# A nanobody against ferredoxin:thioredoxin reductase

Our target is ferredoxin:thioredoxin reductase from Alkalispirochaeta.

Target sequence: MKKRSLEETRRFIEQAARHYGWVPVQDQEFHDQIARGLTENVNRYGYYLCPCRDGEGLRQEDRDIICPCRYAAPDIDDHGQCFCGLFLSPGKAREGSPVSQIPERRPQNY

Starting nanobody, numbered sequentially along the chain: EVQLVESGGGVVQPGGSLRLSCVASRITVSTRFMAWYRQTPGNQRDWLATITPSGITIYADSVKGRFTVSRDNAKNTVYLQMNSLRPEDTALYYCRDFFYGYWGQGTLVTVSS

Every structure and outcome here is a model's prediction, and none has been checked by measurement.

## The three binding loops

We begin in the binder's CDR1, where T31S renders it less potent, by prediction, than the starting design. Serine keeps threonine's hydroxyl and drops its methyl group. The model cannot place either design reliably on the target, so contacts offer no explanation.

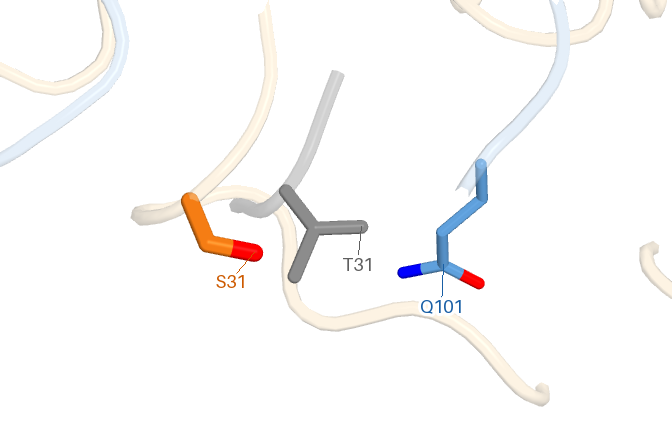
T31S beside target Gln101, with the old side chain in gray, the new one in orange and the target in blue. These views use one predicted model apiece and draw its polar contacts as dashes; the description keeps to bonds found in a majority of the models.

Next comes F98Q in CDR3, and the computed verdict is an equivalent binder. An aromatic ring becomes a polar amide, but the placement remains uncertain, so we learn little. We keep the starting design.

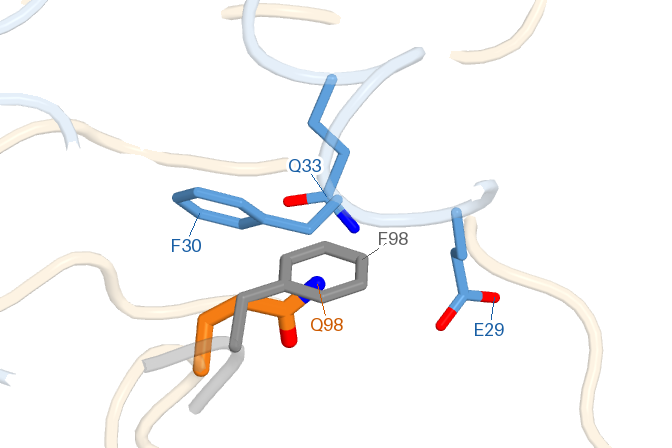
F98Q with target Glu29, Phe30 and Gln33.

Swap in I56V+I58L, both in CDR2, and the predicted binding ends up far stronger. The nanobody now has a definite position: its Val56 rests against target Glu40, and its Leu58 lies along a target helix at Arg36, Gly37 and Glu40. Glycine leaves a shallow hollow in a helix surface, which leucine may fill well, but we cannot divide the credit between the substitutions. Both go forward in the best design so far.

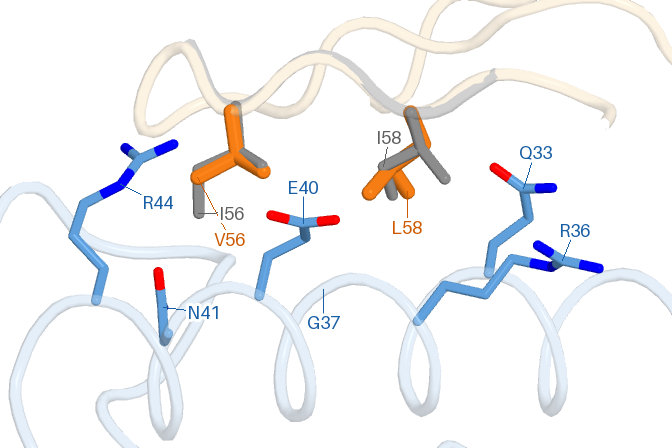
I56V+I58L with target Gln33, Arg36, Gly37, Glu40, Asn41 and Arg44.

## The target's helix and the loop at Pro51

Now, when it comes to S54D+F98L, modelled binding gets far worse. Binder Ser54 had a hydrogen bond to the backbone of target Pro51, and binder Phe98 lay against target Glu29, Phe30 and Gln33. The variant has no dependable placement. A carboxylate may be unwelcome beside that backbone, or leucine may cover too little of the helix. We keep neither.

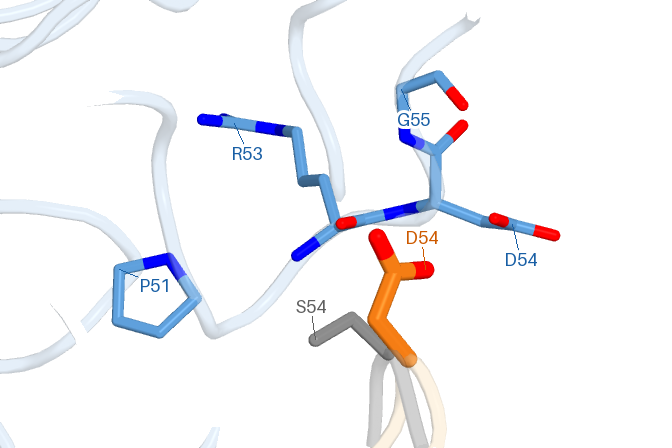
S54D laid onto the earlier pose, near target Pro51, Arg53, Asp54 and Gly55.

The P53S substitution in CDR2 reduces predicted affinity. Binder Pro53 presses against target Cys52, whereas serine hydrogen-bonds to that residue's backbone. Presumably the new bond does not repay the loss of proline's packing and rigidity, and proline stays.

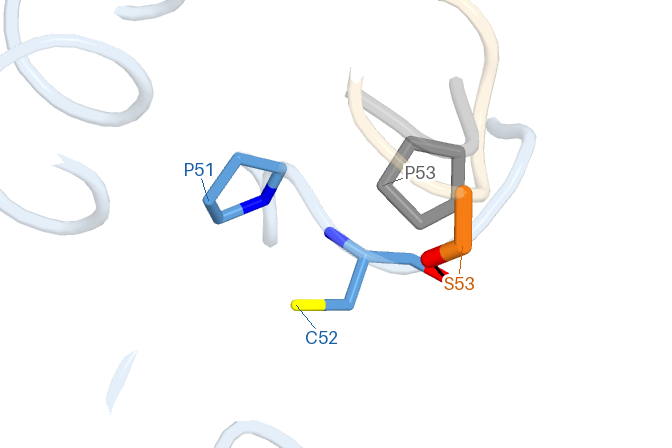
P53S beside target Pro51 and Cys52.

As long as L58G is included, we expect the binder to fall far behind the best design so far. Glycine removes the side chain that covered target Arg36, Gly37 and Glu40, and the model no longer settles on a complex. That suggests the leucine helps anchor CDR2.

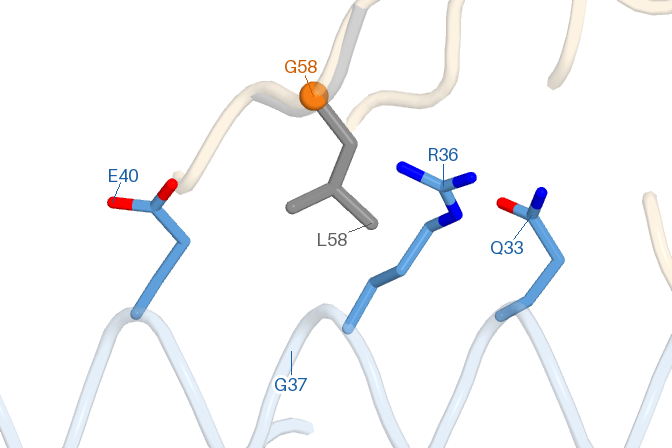
L58G laid onto the earlier pose, with target Gln33, Arg36, Gly37 and Glu40.

Back in CDR1, F33W renders the binder far less potent in the prediction. Its Phe33 touches target Phe30, Gln33 and Ile34 in the helix and Cys52 in the loop. With tryptophan the docking becomes uncertain, probably because the space between helix and loop is too tight for the larger ring system.

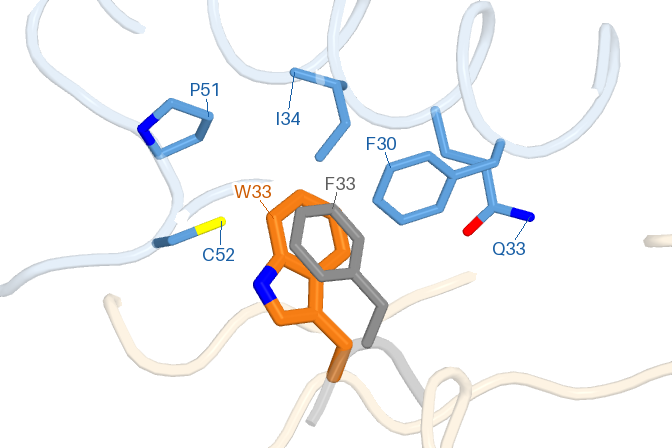
F33W among target Phe30, Gln33, Ile34, Pro51 and Cys52.

For L58Y, the computed verdict is a greatly impaired binder. Leucine's fit against target Arg36, Gly37 and Glu40 gives way to an unresolved arrangement. Tyrosine is longer and more rigid, so this spot seems to limit bulk as well as needing a side chain.

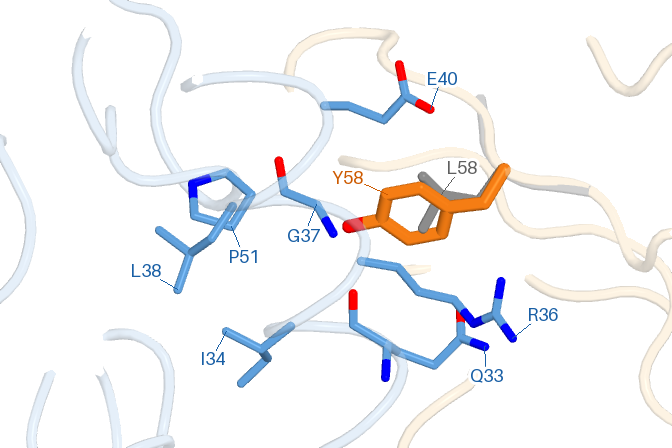
L58Y laid onto the earlier pose, with target residues including Arg36, Gly37 and Glu40.

Swap in F98V and we end up with a far weaker predicted binder, one the model cannot position with confidence. Valine is short and branches near the backbone, so it probably cannot span target Glu29, Phe30 and Gln33 as the ring does. The earlier tie with glutamine came in a design with no settled interface to lose.

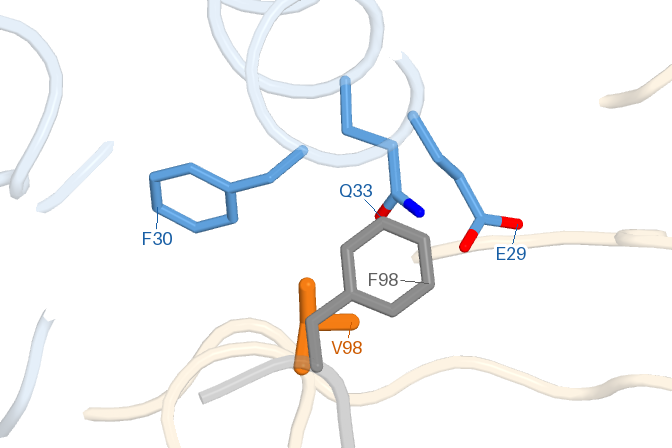
F98V facing target Glu29, Phe30 and Gln33.

When it comes to F98I, computed binding gets worse, though less sharply than with valine. Isoleucine still meets target Phe30 and Gln33 but loses Glu29. A greasy side chain apparently does only part of the flat ring's job, and we keep Phe98.

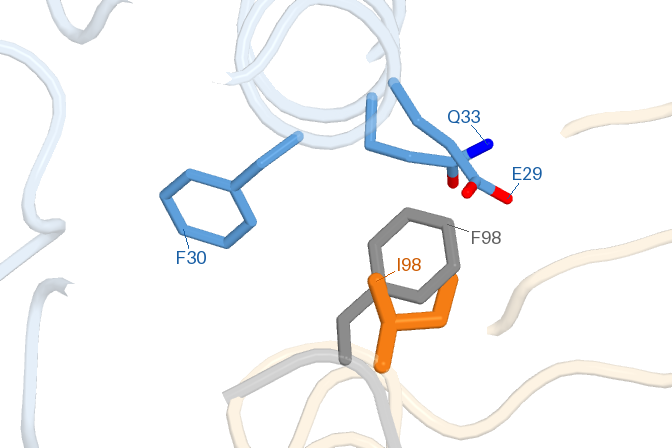
F98I facing target Glu29, Phe30 and Gln33.

The T50L+S54Y substitutions, both in CDR2, greatly reduce predicted affinity. Binder Thr50 both touched and hydrogen-bonded to target Gln33, while binder Ser54 bonded to the backbone of target Pro51. Now no convincing complex emerges. Leucine lacks threonine's hydroxyl and tyrosine may crowd the loop, so either could be responsible.

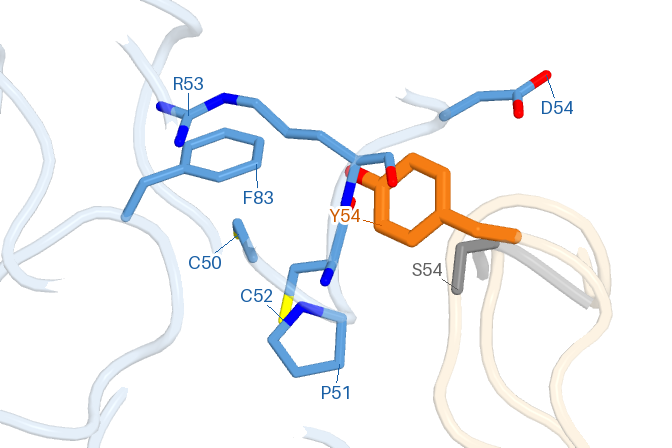
S54Y laid onto the earlier pose, near target Cys50 to Asp54 and Phe83.

With F33H+F98T included, the binder is expected to trail the best design so far by a wide margin. Both phenylalanines leaned on target Phe30 and Gln33, and with smaller, more polar replacements the placement is in doubt. Losing that shared hydrophobic cover is a plausible cause, though we cannot apportion it.

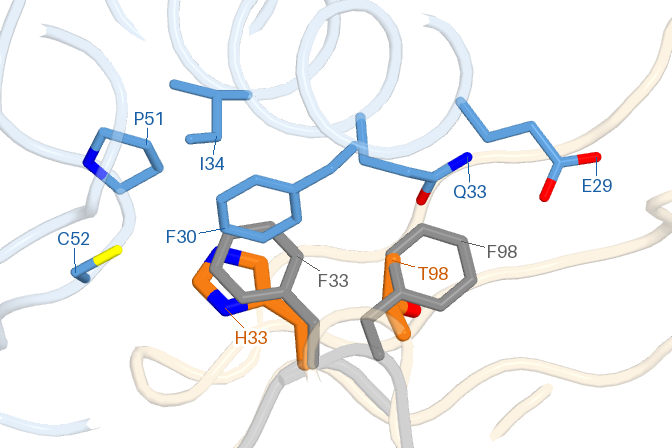
F33H+F98T laid onto the earlier pose, with target Glu29, Phe30, Gln33, Ile34, Pro51 and Cys52.

L58F renders the binder far less potent, according to the model. Leucine's seat on target Arg36, Gly37 and Glu40 again has no reliable replacement. Phenylalanine lacks tyrosine's hydroxyl, so the ring itself looks like the trouble. The best design so far still carries only I56V+I58L.

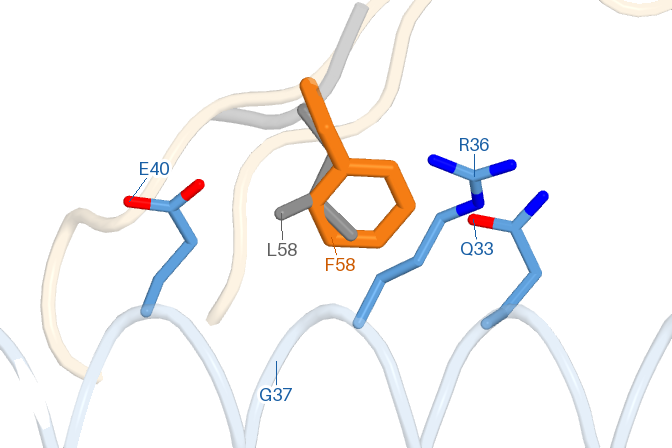
L58F with target Gln33, Arg36, Gly37 and Glu40.

## The target's loop at Gln101

We turn to R32D in CDR1, where the computed verdict is a greatly improved binder. Binder Arg32 hydrogen-bonded to target Gln101, while aspartate only grazes it. The gains appear elsewhere: binder Thr31 now bonds to Gln101 through both backbone and side chain, and binder Thr52 settles against target Pro51. Removing the long arginine may let the surfaces sit closer, although the reversed charge could also matter. We carry R32D forward.

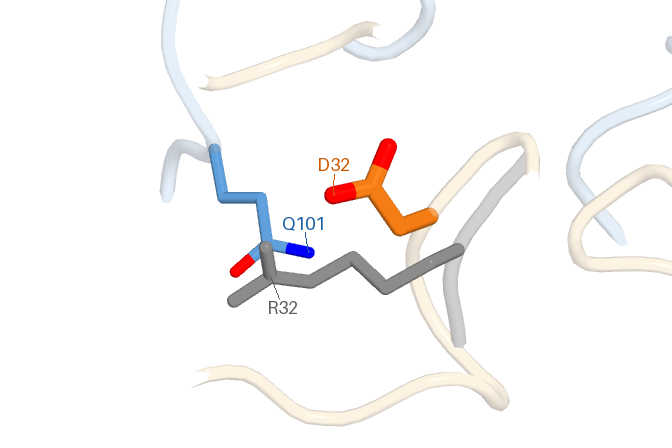
R32D beside target Gln101.

Swap in F99P, in CDR3, and predicted binding ends up much like that of the best design so far. Proline keeps the ring's contacts with target Phe30, Val99 and Ser100 but gives up Cys84 and Gln101. Binder Thr31 and Tyr100 lose their side-chain bonds to Gln101, while binder Asp32 gains one. The binder's Phe33 also reaches target Pro51, and its Tyr100 reaches target Ser100. These trades seem to cancel, and we retain Phe99.

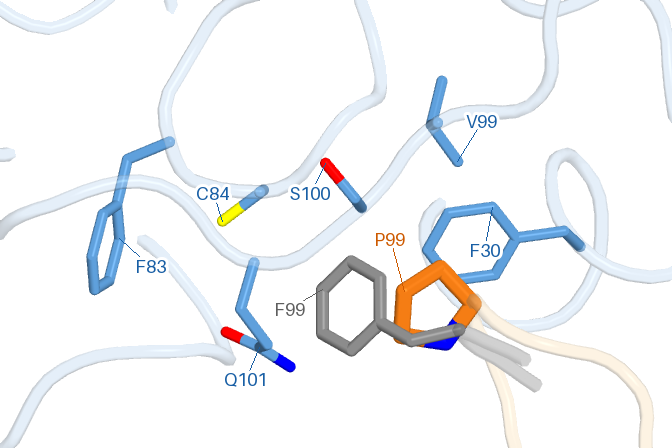
F99P among target Phe30, Phe83, Cys84, Val99, Ser100 and Gln101.

As for its neighbor, Y100N, modelled binding stays about where it was. Tyrosine touches and hydrogen-bonds to target Gln101, whereas asparagine makes no lasting contact, so that interaction appears to be worth little. With nothing gained, Tyr100 stays.

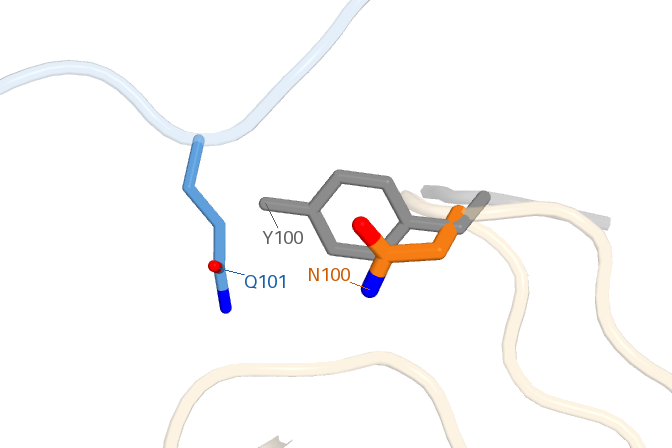
Y100N beside target Gln101.

## CDR2, between loop and helix

The S54K+L58Q substitutions sharply reduce predicted affinity. At this stage binder Ser54 bonds to the backbone of target Pro51 through both its own backbone and its hydroxyl, and touches target Cys52 and Arg53. Binder Leu58 covers target Arg36 and Gly37. The variant finds no trustworthy position. Lysine could be repelled by Arg53, and glutamine may be too polar to replace leucine, but the pairing leaves the cause open.

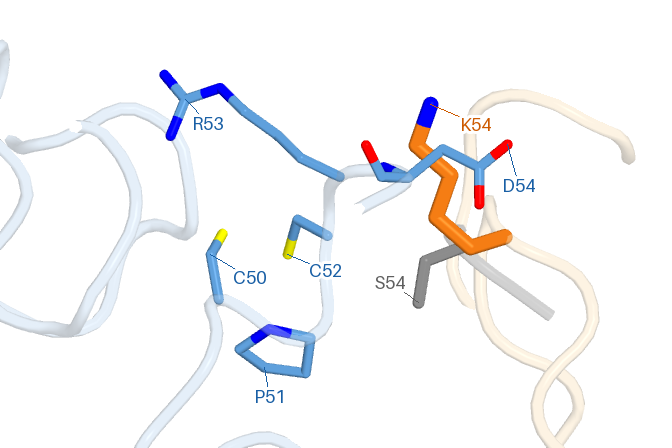
S54K beside target Cys50 to Asp54.

As long as S54G is included, the binder is expected to outbind the best design so far. Glycine gives up serine's hydroxyl bond and its contacts with target Cys52 and Arg53. The backbone-to-backbone bond with target Pro51 survives, however, and binder Val56 now touches that proline too. Glycine's small size and flexibility may let CDR2 lie more comfortably against the loop. We keep it.

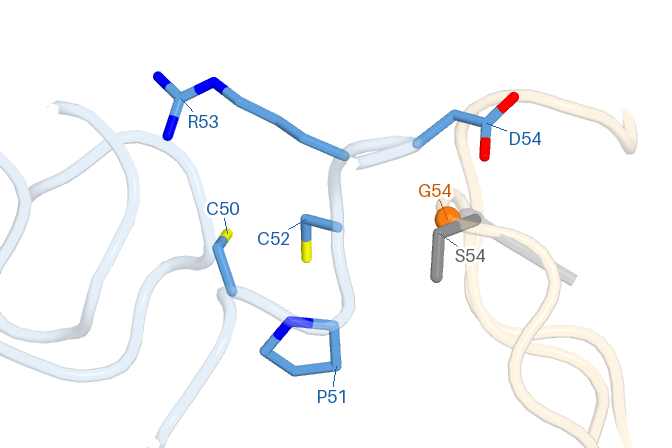
S54G beside target Cys50 to Asp54.

P53F+L58V renders the binder far less potent by prediction. The new phenylalanine keeps proline's contact with target Cys52 and adds target Phe83. Valine holds target Arg36 but loses Gly37, and binder Phe99 slips off target Val99. The ring may wedge the surfaces apart, or valine may be too short. Neither goes forward.

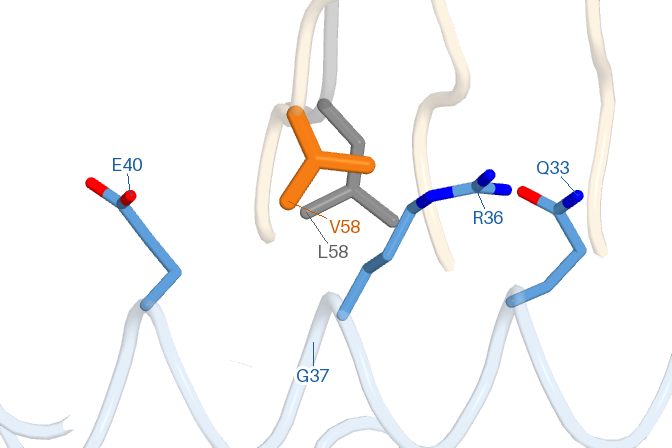
L58V with target Gln33, Arg36, Gly37 and Glu40.

## The whole interface

The overall best design is R32D+S54G+I56V+I58L. It is predicted to bind far better than the start, with a confidently modelled interface.

Final sequence: EVQLVESGGGVVQPGGSLRLSCVASRITVSTDFMAWYRQTPGNQRDWLATITPGGVTLYADSVKGRFTVSRDNAKNTVYLQMNSLRPEDTALYYCRDFFYGYWGQGTLVTVSS

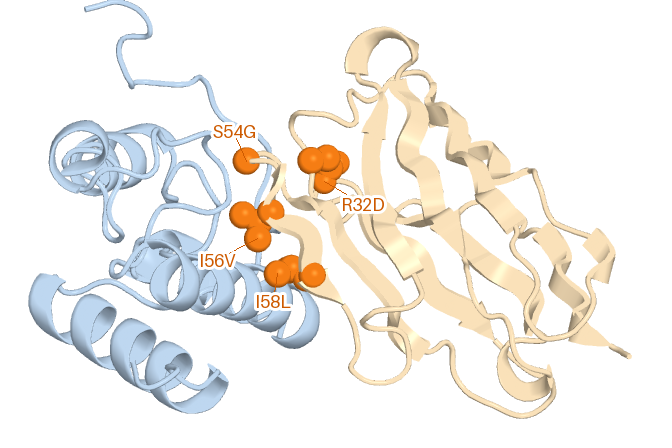
The final complex, with the target in pale blue, the binder in pale orange and the side chains that differ from the start as orange spheres.

So what does this target want? Along its helix, the predictions favor closely fitted hydrophobic side chains: phenylalanine at binder positions 33 and 98, around target Phe30 and Gln33, and leucine at 58, over target Arg36 and Gly37. Binder Thr50 adds a hydrogen bond to Gln33. Other binder residues make contacts but remain untested: Tyr37 hydrogen-bonds to target Glu29, Arg96 forms a salt bridge with it, and Trp47 rests on target Arg36.

At the target's loops, the predictions favor compact residues. Binder Thr52, Pro53, Gly54 and Val56 gather around target Pro51 and Cys52. Aspartate in place of arginine at binder position 32 goes with Thr31 bonding to target Gln101. Binder positions 99 and 100 look more forgiving.

The predictions argue against tryptophan at binder position 33, serine at 53, glycine or an aromatic ring at 58, and valine or isoleucine at 98. Large or charged residues at 54 are suspect too, although they appear only alongside other substitutions. On this surface, a close fit seems to count for more than an extra side-chain hydrogen bond.